# Mutating a nanobody against a Drosophila shutdown-like protein

The target was the inactive peptidyl-prolyl cis-trans isomerase shutdown-like isoform X1 from Drosophila miranda, possibly just one domain of it.

Target sequence: MGCPPRIRPRSDGLFKIEVLHFTLIGDSDAFASMAAVDRDKFAIVYPKALDMHMHGKDWVKRFRYRNAVTAFERAVSSLNYCRLANDEDERKQIALLITLNQNLMICYNKLHNPKRVCITMKALRRLTENKPSKAL

Starting nanobody: QVQLQESGGGLVQPGGSLRLSCAASGLTSDDNRMSWYRQAPGKERELVATTRSGVGTTQYADSVKGRFTISRDNAKNTVSLQMNSLKPEDTAVYYCNLQEQDGNILSRYWGQGTQVTVSS

Modelled complex:
């Protein structure tokens, strides 16, 4: 039961909510810190990137290339920043990045954006040069 | 051209300590991730510790938490791994890894590795 502080008049039935808000802010800070630490894990990012890839492909089927680009670009960005646990993660990351960039190149071509096609080609070239290390 | 130079491996008794170091040169970005991976014989390479050039961005594998500490000198682009309370299970080749990003273009580089052996 505690004796929660009253700080603001905008939350009467929320005296609990303001106390919960302070507790949740503290817990929220710990939760946000924990979530920030885990947000770049490949195990967390990869399923989300696969989902974005599927949505991007659905947009392509509907000839909505700008929407597809948005989905594919978000997937690429999240995969590029993730931390990899092992060589299997690296193989999966590179494979999906290649597919995503190939789809981006198709979309940018349909959108008549040769500058972005060129950038995407460079990304694809770098991915093949960054082949996962041979099993050492 | 990016180059990674690792040092500090060796032979140590269980319970001992070692400090690994990796210096990166030729980087084109201030925003990058430097990591230590290790590969024991017959095993797949696994992440040990990682840090980005930003604040509060250090993470460890569960198997080394509390025993290993990664530290980074951003001015020199050097990462170090302090390994305490070493166990035979920590025996592996330790690799420095650098990941940098230029827009959507990902680049990743590996060091040649340094052997750490924990044995009586």
């Amino acid at each position: 039961m505690g004796c929660p502080p009253r700080i603001r008049p905008r939350s009467d039935g929320l005296f609990k909510i303001e106390v919960l808000h302070f507790t949740l802010i503290g817990d929220s800070d710990a939760f946000a810190s924990m979530a920030a630490v885990d947000r770049d894990k490949f195990a967390i990012v990869y399923p989300k990137a696969l989902d974005m890839h599927m949505h991007g492909k659905d947009w392509v089927k509907r000839f909505r290339y700008r929407n597809a680009v948005t989905a594919f670009e978000r997937a690429v960005s999240s995969l590029n920043y993730c931390r990899l646990a092992n060589d299997e993660d690296e193989r999966k990351q590179i494979a999906l990045l290649i597919t995503l960039n190939q789809n981006l190149m198709i979309c940018y071509n349909k959108l008549h954006n040769p500058k972005r096609v060129c950038i995407t080609m460079k990304a694809l070239r770098r991915l093949t040069e960054n082949k996962p290390s041979k099993a050492l | 051209q990016v180059q990674l130079q690792e040092s500090g491996g060796g032979l140590v008794q269980p319970g001992g300590s070692l400090r690994l170091s990796c210096a990166a040169s030729g980087l084109t970005s201030d925003d990058n991730r430097m990591s230590w991976y290790r590969q024991a014989p017959g095993k797949e390479r696994e992440l040990v510790a990682t840090t980005r050039s930003g604040v509060g961005t250090t993470q460890y594998a569960d198997s080394v938490k509390g025993r290993f500490t990664i530290s980074r000198d951003n001015a020199k682009n050097t990462v170090s791994l302090q390994m305490n309370s070493l166990k035979p299970e920590d025996t592996a080749v330790y690799y420095c890894n650098l990941q940098e990003q230029d827009g959507n273009i990902l680049s990743r580089y590996w060091g040649q590795g340094t052997q750490v052996t924990v044995s009586s």

The site spanned several target helices and loops. It included the stretch from Asn80 to Gln93, nearby Asp40, and a helix carrying Lys122, Ala123 and Arg126. Residues are numbered sequentially along each chain, not by an antibody scheme.

All structures were predicted, and each candidate's ranking was computed from its modelled interface rather than measured.

## Asp31→Asn

Asp31, in the binder's CDR1, only grazed target Tyr81. With asparagine in its place, the candidate ranked better and became the running best.

Asn31 lay against Tyr81 and hydrogen-bonded to it. Elsewhere, binder Arg52 gained a salt bridge to target Asp40, while binder Gln59 lost its hydrogen bond to target Arg83. Removing the negative charge may have made this loop easier to accommodate.

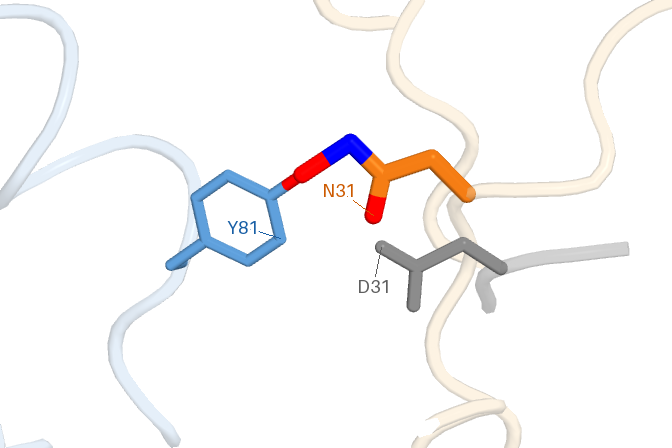
Asp31→Asn beside target Tyr81, with the old side chain in gray, the new one in orange and target residues in blue. These views use one predicted model apiece and draw its polar contacts as dashes; some don't hold up in repeat predictions, and the text doesn't count them.

## Leu106→Val

In CDR3, Leu106 rested against target Asn80. Shortening it to valine made the candidate rank far worse.

No reliable pose emerged, so the new contacts were unknown. Valine's shorter reach or its branching near the backbone may have suited the loop poorly.

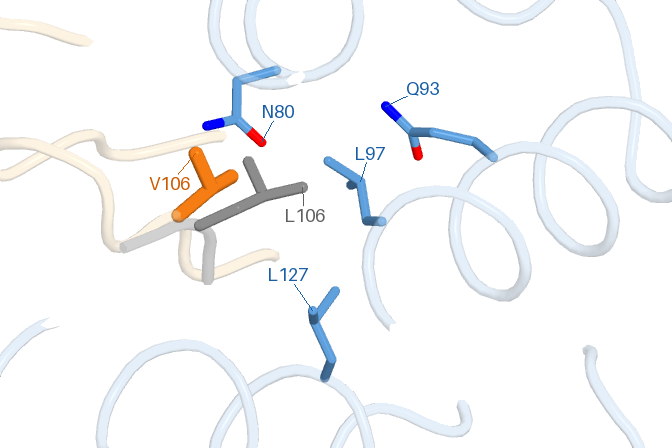
Leu106→Val with target Asn80, Gln93, Leu97 and Leu127.

## Arg33→Trp

Arg33 of CDR1 formed a salt bridge with target Asp40, hydrogen-bonded to the Tyr81 backbone and leaned on Arg83. The tryptophan candidate ranked far worse.

Trp33 kept only the Arg83 contact, and binder Asn31 and Arg52 let go of Tyr81 and Asp40, respectively. New hydrogen bonds between binder Arg45 and target Asp87 apparently could not offset the lost charge pairing.

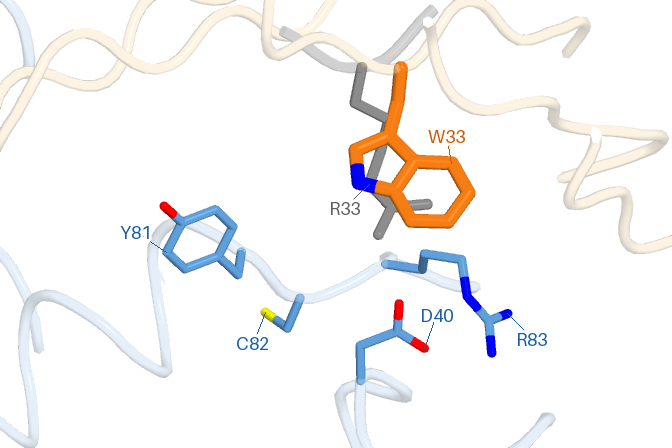
Arg33→Trp with target Asp40, Tyr81 and Arg83.

## Ser107→Glu

This mutation put glutamate in place of CDR3's Ser107, which hydrogen-bonded to target Arg126. It ranked far worse than the running best.

Glu107 did pack against Arg126 and form a salt bridge, and binder Gln59 regained its bond to target Arg83, though binder Arg52 lost its bridge to Asp40. These contacts did not readily explain so large a drop. The position may have had little room for a larger residue.

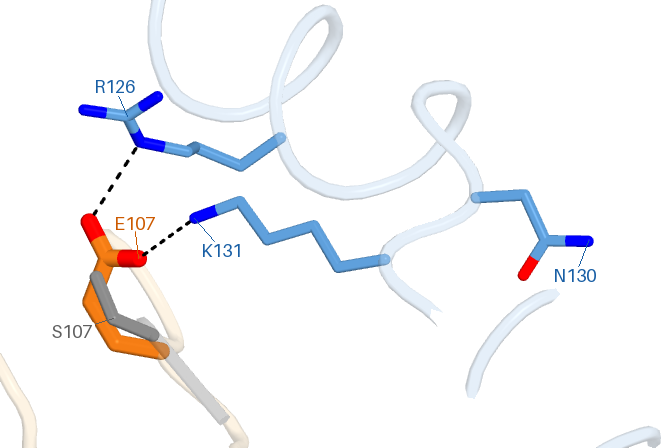
Ser107→Glu with target Arg126, Asn130 and Lys131.

## Leu106→Pro

Proline was next to replace the binder leucine that touched target Asn80. The result ranked far worse.

Pro106 met target Leu97 instead, and contacts shifted along CDR3. Binder Asn104 traded target Glu73 for Asn101, binder Ile105 traded Lys122 for Leu127, and binder Asp102 paired with Arg126. Proline's constrained backbone probably forced a less favorable loop shape.

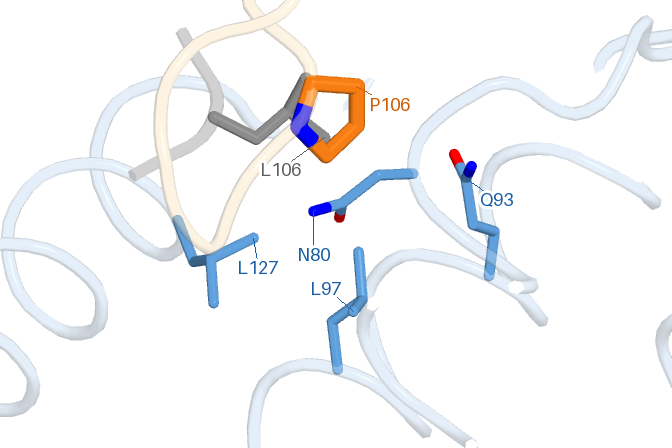
Leu106→Pro with target Asn80, Leu97 and Leu127.

## Leu106→Gln

The same leucine beside target Asn80 was changed to glutamine, similar in size but polar. This candidate also ranked far worse.

Gln106 still touched Asn80 and bonded to its backbone, while binder Gln99 lost its own bond to that backbone. Together, the substitutions at 106 suggested that both leucine's shape and its nonpolar character mattered.

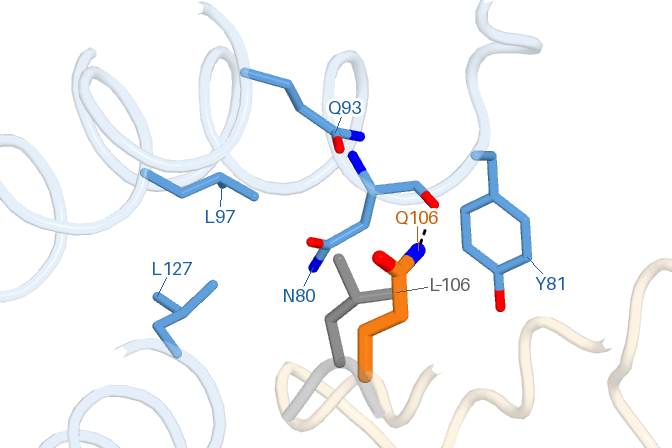
Leu106→Gln with target Asn80, Tyr81, Gln93 and Leu97.

## Arg108→Tyr

CDR3's Arg108 lay against target Glu90, formed a salt bridge with it and hydrogen-bonded to Gln93. Swapping in tyrosine gave a far worse ranking.

The binder's placement became too uncertain to read contacts from. A neutral ring cannot balance the charge of Glu90, which was a plausible cause.

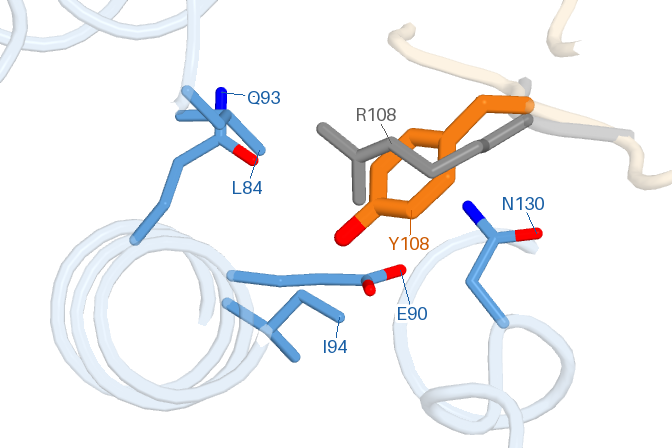
Arg108→Tyr, laid onto the earlier design's pose, with target Glu90, Gln93 and Ile94.

## Asn104→Leu

Asn104 in CDR3 hydrogen-bonded to target Glu73, touched Val76 and bonded to Asn80 through its own backbone. Leucine ranked better here, and joined Asn31 in the running best.

The new side chain kept the Val76 contact and reached the target's own Leu104 and Ile119. Covering this nonpolar patch likely outweighed losing the Glu73 bond and the bridge from binder Arg52 to target Asp40.

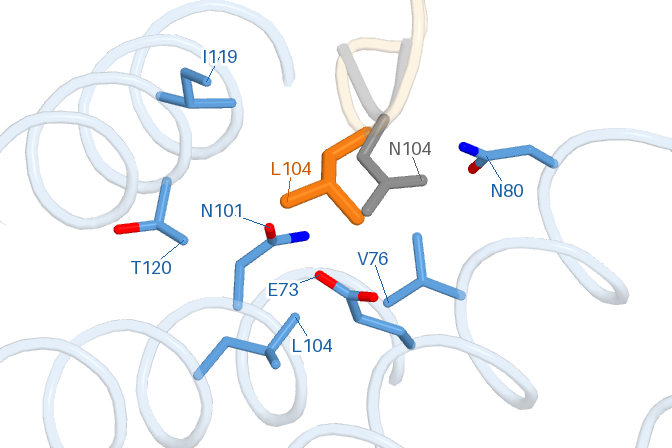
Binder Asn104→Leu with target Glu73, Val76, Leu104 and Ile119.

## Tyr109→His

Tyr109, at the end of CDR3, merely brushed target Arg126. Changing it to histidine left the ranking about the same, so tyrosine stayed.

His109 made no lasting contact with the target, consistent with a position on the fringe of the interface.

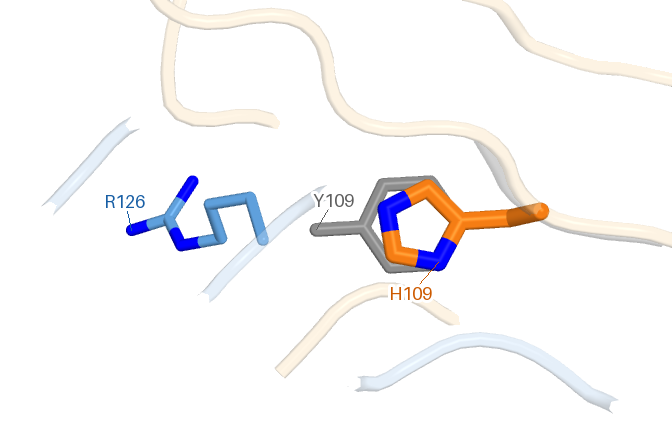
Tyr109→His with target Arg126.

## Asn31→Leu

In the running best, binder Asn31 no longer touched the target consistently. A leucine there ranked about level and was not kept.

Leu31 only skimmed target Tyr81. The tie hinted that the earlier gain owed more to removing aspartate than to asparagine's hydrogen bond.

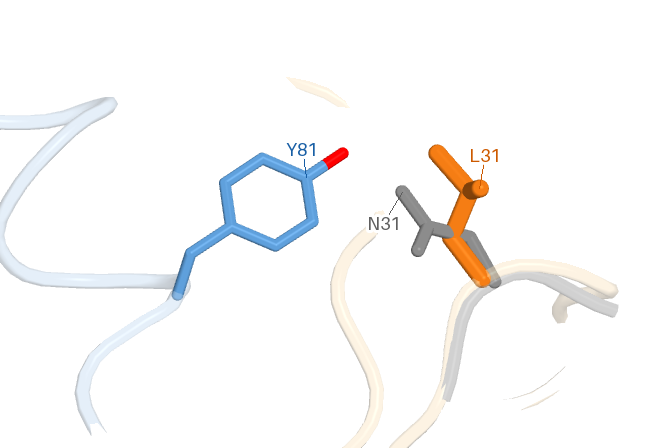
Asn31→Leu with target Tyr81.

## Arg33→Thr

Binder Arg33, still engaging target Asp40, Tyr81 and Arg83, was cut back to threonine. The candidate ranked far worse.

Thr33 found no stable partner, and the backbone of binder Leu106 lost a hydrogen bond to target Asn130. Binder Arg52 picked up Asp40 without rescuing the design. Since bulky and small replacements both fared badly, arginine's combination of reach and charge seemed important.

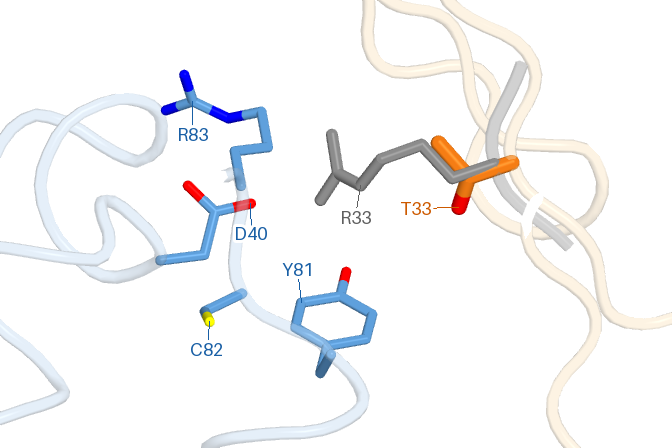
Arg33→Thr with target Asp40, Tyr81 and Arg83.

## Gln99→Leu

Gln99, at the start of CDR3, hydrogen-bonded to the backbone of target Asn80. With leucine there, the design ranked far worse.

The prediction did not settle on a trustworthy pose. Leucine's side chain cannot donate a hydrogen bond, so it may have left polar target groups without a partner.

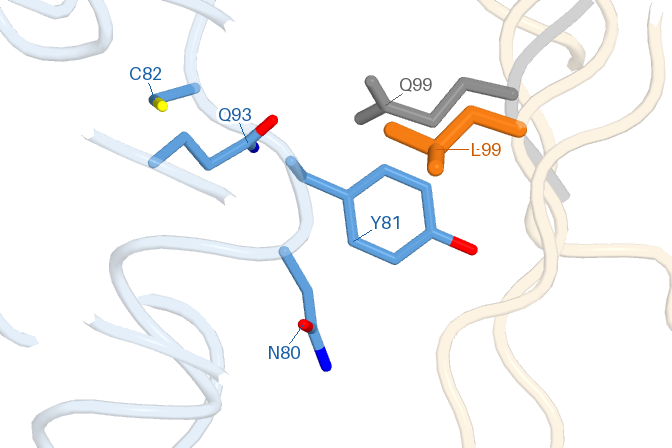
Gln99→Leu with target Asn80, Cys82 and Gln93.

## Ser107→Asn

Binder Ser107, the hydrogen-bond partner of target Arg126, was enlarged to asparagine. It ranked worse, though the drop was smaller than with glutamate.

Asn107 preserved the bond, but binder Thr50 and Arg52 lost their packing against target Arg83 and Tyr81, respectively. Both replacements engaged Arg126 and still lost ground, which suggested that serine's small size mattered.

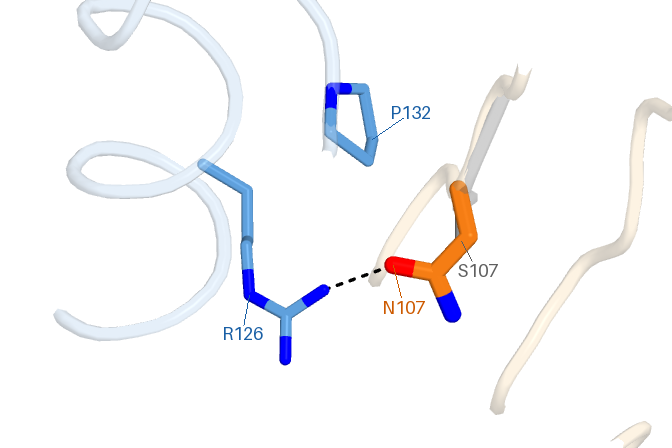
Ser107→Asn with target Arg126 and Pro132, the old binder laid onto the new pose.

## Gln99→Arg

Arginine took the place of binder Gln99, which bonded to the target backbone at Asn80. This candidate ranked better and became the running best, carrying Asn31 and Leu104 with it.

Arg99 lay along target Leu84, formed a salt bridge with Glu90 and hydrogen-bonded to Gln93. Binder Arg108 gave up its Gln93 bond and its packing against Glu90, but kept the salt bridge and reached target Ile94 and the Leu127 backbone. Unlike leucine, arginine offered hydrogen bonds and a positive charge, which probably suited this acidic spot.

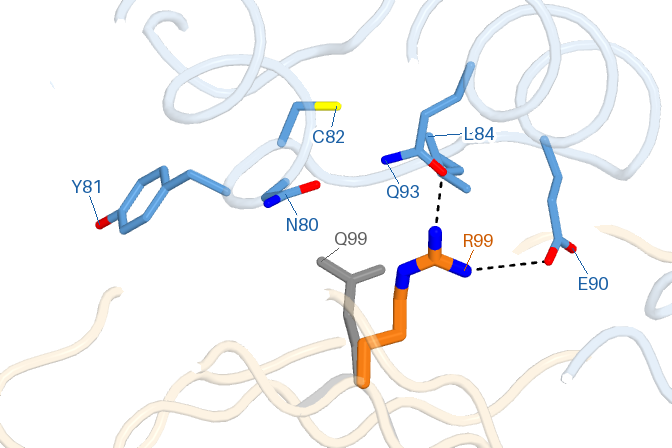
Gln99→Arg with target Asn80, Leu84, Glu90 and Gln93.

## Ile105→Gln

CDR3's Ile105 nestled against target Lys122, Ala123 and Arg126. Its glutamine variant ranked far worse.

There was no dependable pose to inspect. Alanine and the carbon stems of lysine and arginine can form a nonpolar surface, which an amide would likely cover poorly.

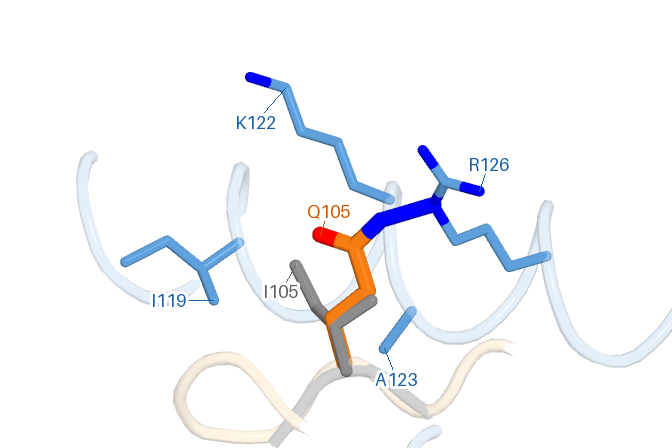
Ile105→Gln with target Lys122, Ala123 and Arg126.

## Gln101→Glu

Gln101 in CDR3 sat against target Asn80 and Tyr81. Glutamate made little difference to the ranking and was not adopted.

Glu101 retained only the Asn80 contact, so packing against Tyr81 from this position appeared dispensable.

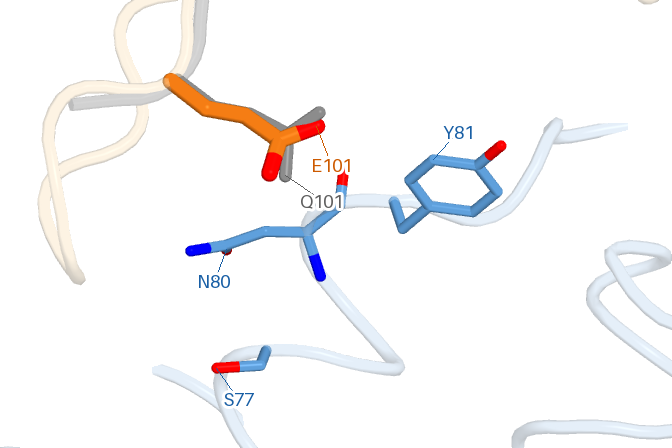
Gln101→Glu with target Ser77, Asn80 and Tyr81.

## Gln101→Tyr

Tyrosine was also tried in place of binder Gln101, beside target Asn80 and Tyr81. The ranking was essentially unchanged, and glutamine remained.

Tyr101 touched both residues. Nearby, binder Ile105 gained contact with target Ile119, while binder Leu104 lost target Leu104 and Ile119. Position 101 seemed tolerant of quite different side chains.

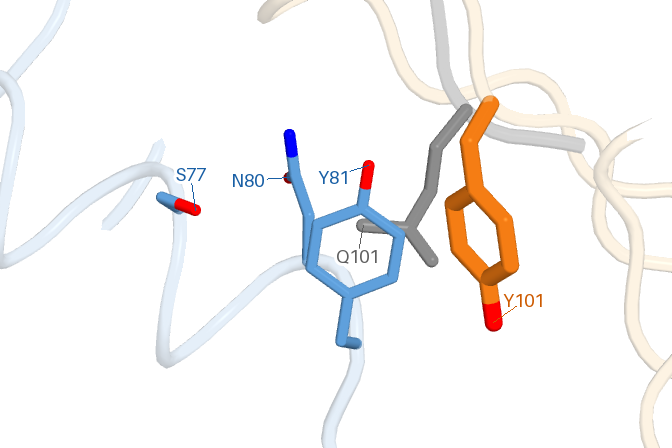
Gln101→Tyr with target Ser77, Asn80 and Tyr81.

## Asp31→Asn/Gln99→Arg/Asn104→Leu

The overall best design carried Asp31→Asn/Gln99→Arg/Asn104→Leu. It ranked far better than the starting nanobody, and its interface was predicted with confidence.

Final sequence: QVQLQESGGGLVQPGGSLRLSCAASGLTSDNNRMSWYRQAPGKERELVATTRSGVGTTQYADSVKGRFTISRDNAKNTVSLQMNSLKPEDTAVYYCNLREQDGLILSRYWGQGTQVTVSS

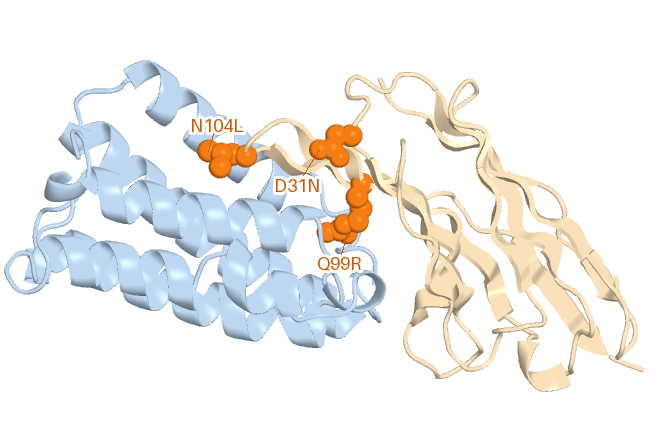
The whole final complex, with the target in pale blue, the binder in pale orange and side chains that differ from the start as orange spheres.

## What this target wants from a binder

The predictions favored a CDR3 with a nonpolar middle: leucine at 104 for the patch of target Val76, Leu104 and Ile119, isoleucine at 105 against target Ala123 and its neighbors, and leucine at 106. Next to these, a small serine at 107 was the preferred partner for target Arg126.

They also favored long, positive side chains opposite the target's acids, with binder Arg33 facing Asp40 and binder Arg99 and Arg108 facing Glu90. A neutral residue was preferred at binder position 31, while 101 and 109 tolerated the changes tried. Framework residues Tyr37, Glu44, Arg45 and Leu47 contacted target Leu84 through Glu88 in the model, but were never varied.

The predictions argued against replacing binder Arg33, Leu106 or Arg108, putting a polar residue at 105 or a nonpolar one at 99, and enlarging Ser107, even to gain a salt bridge.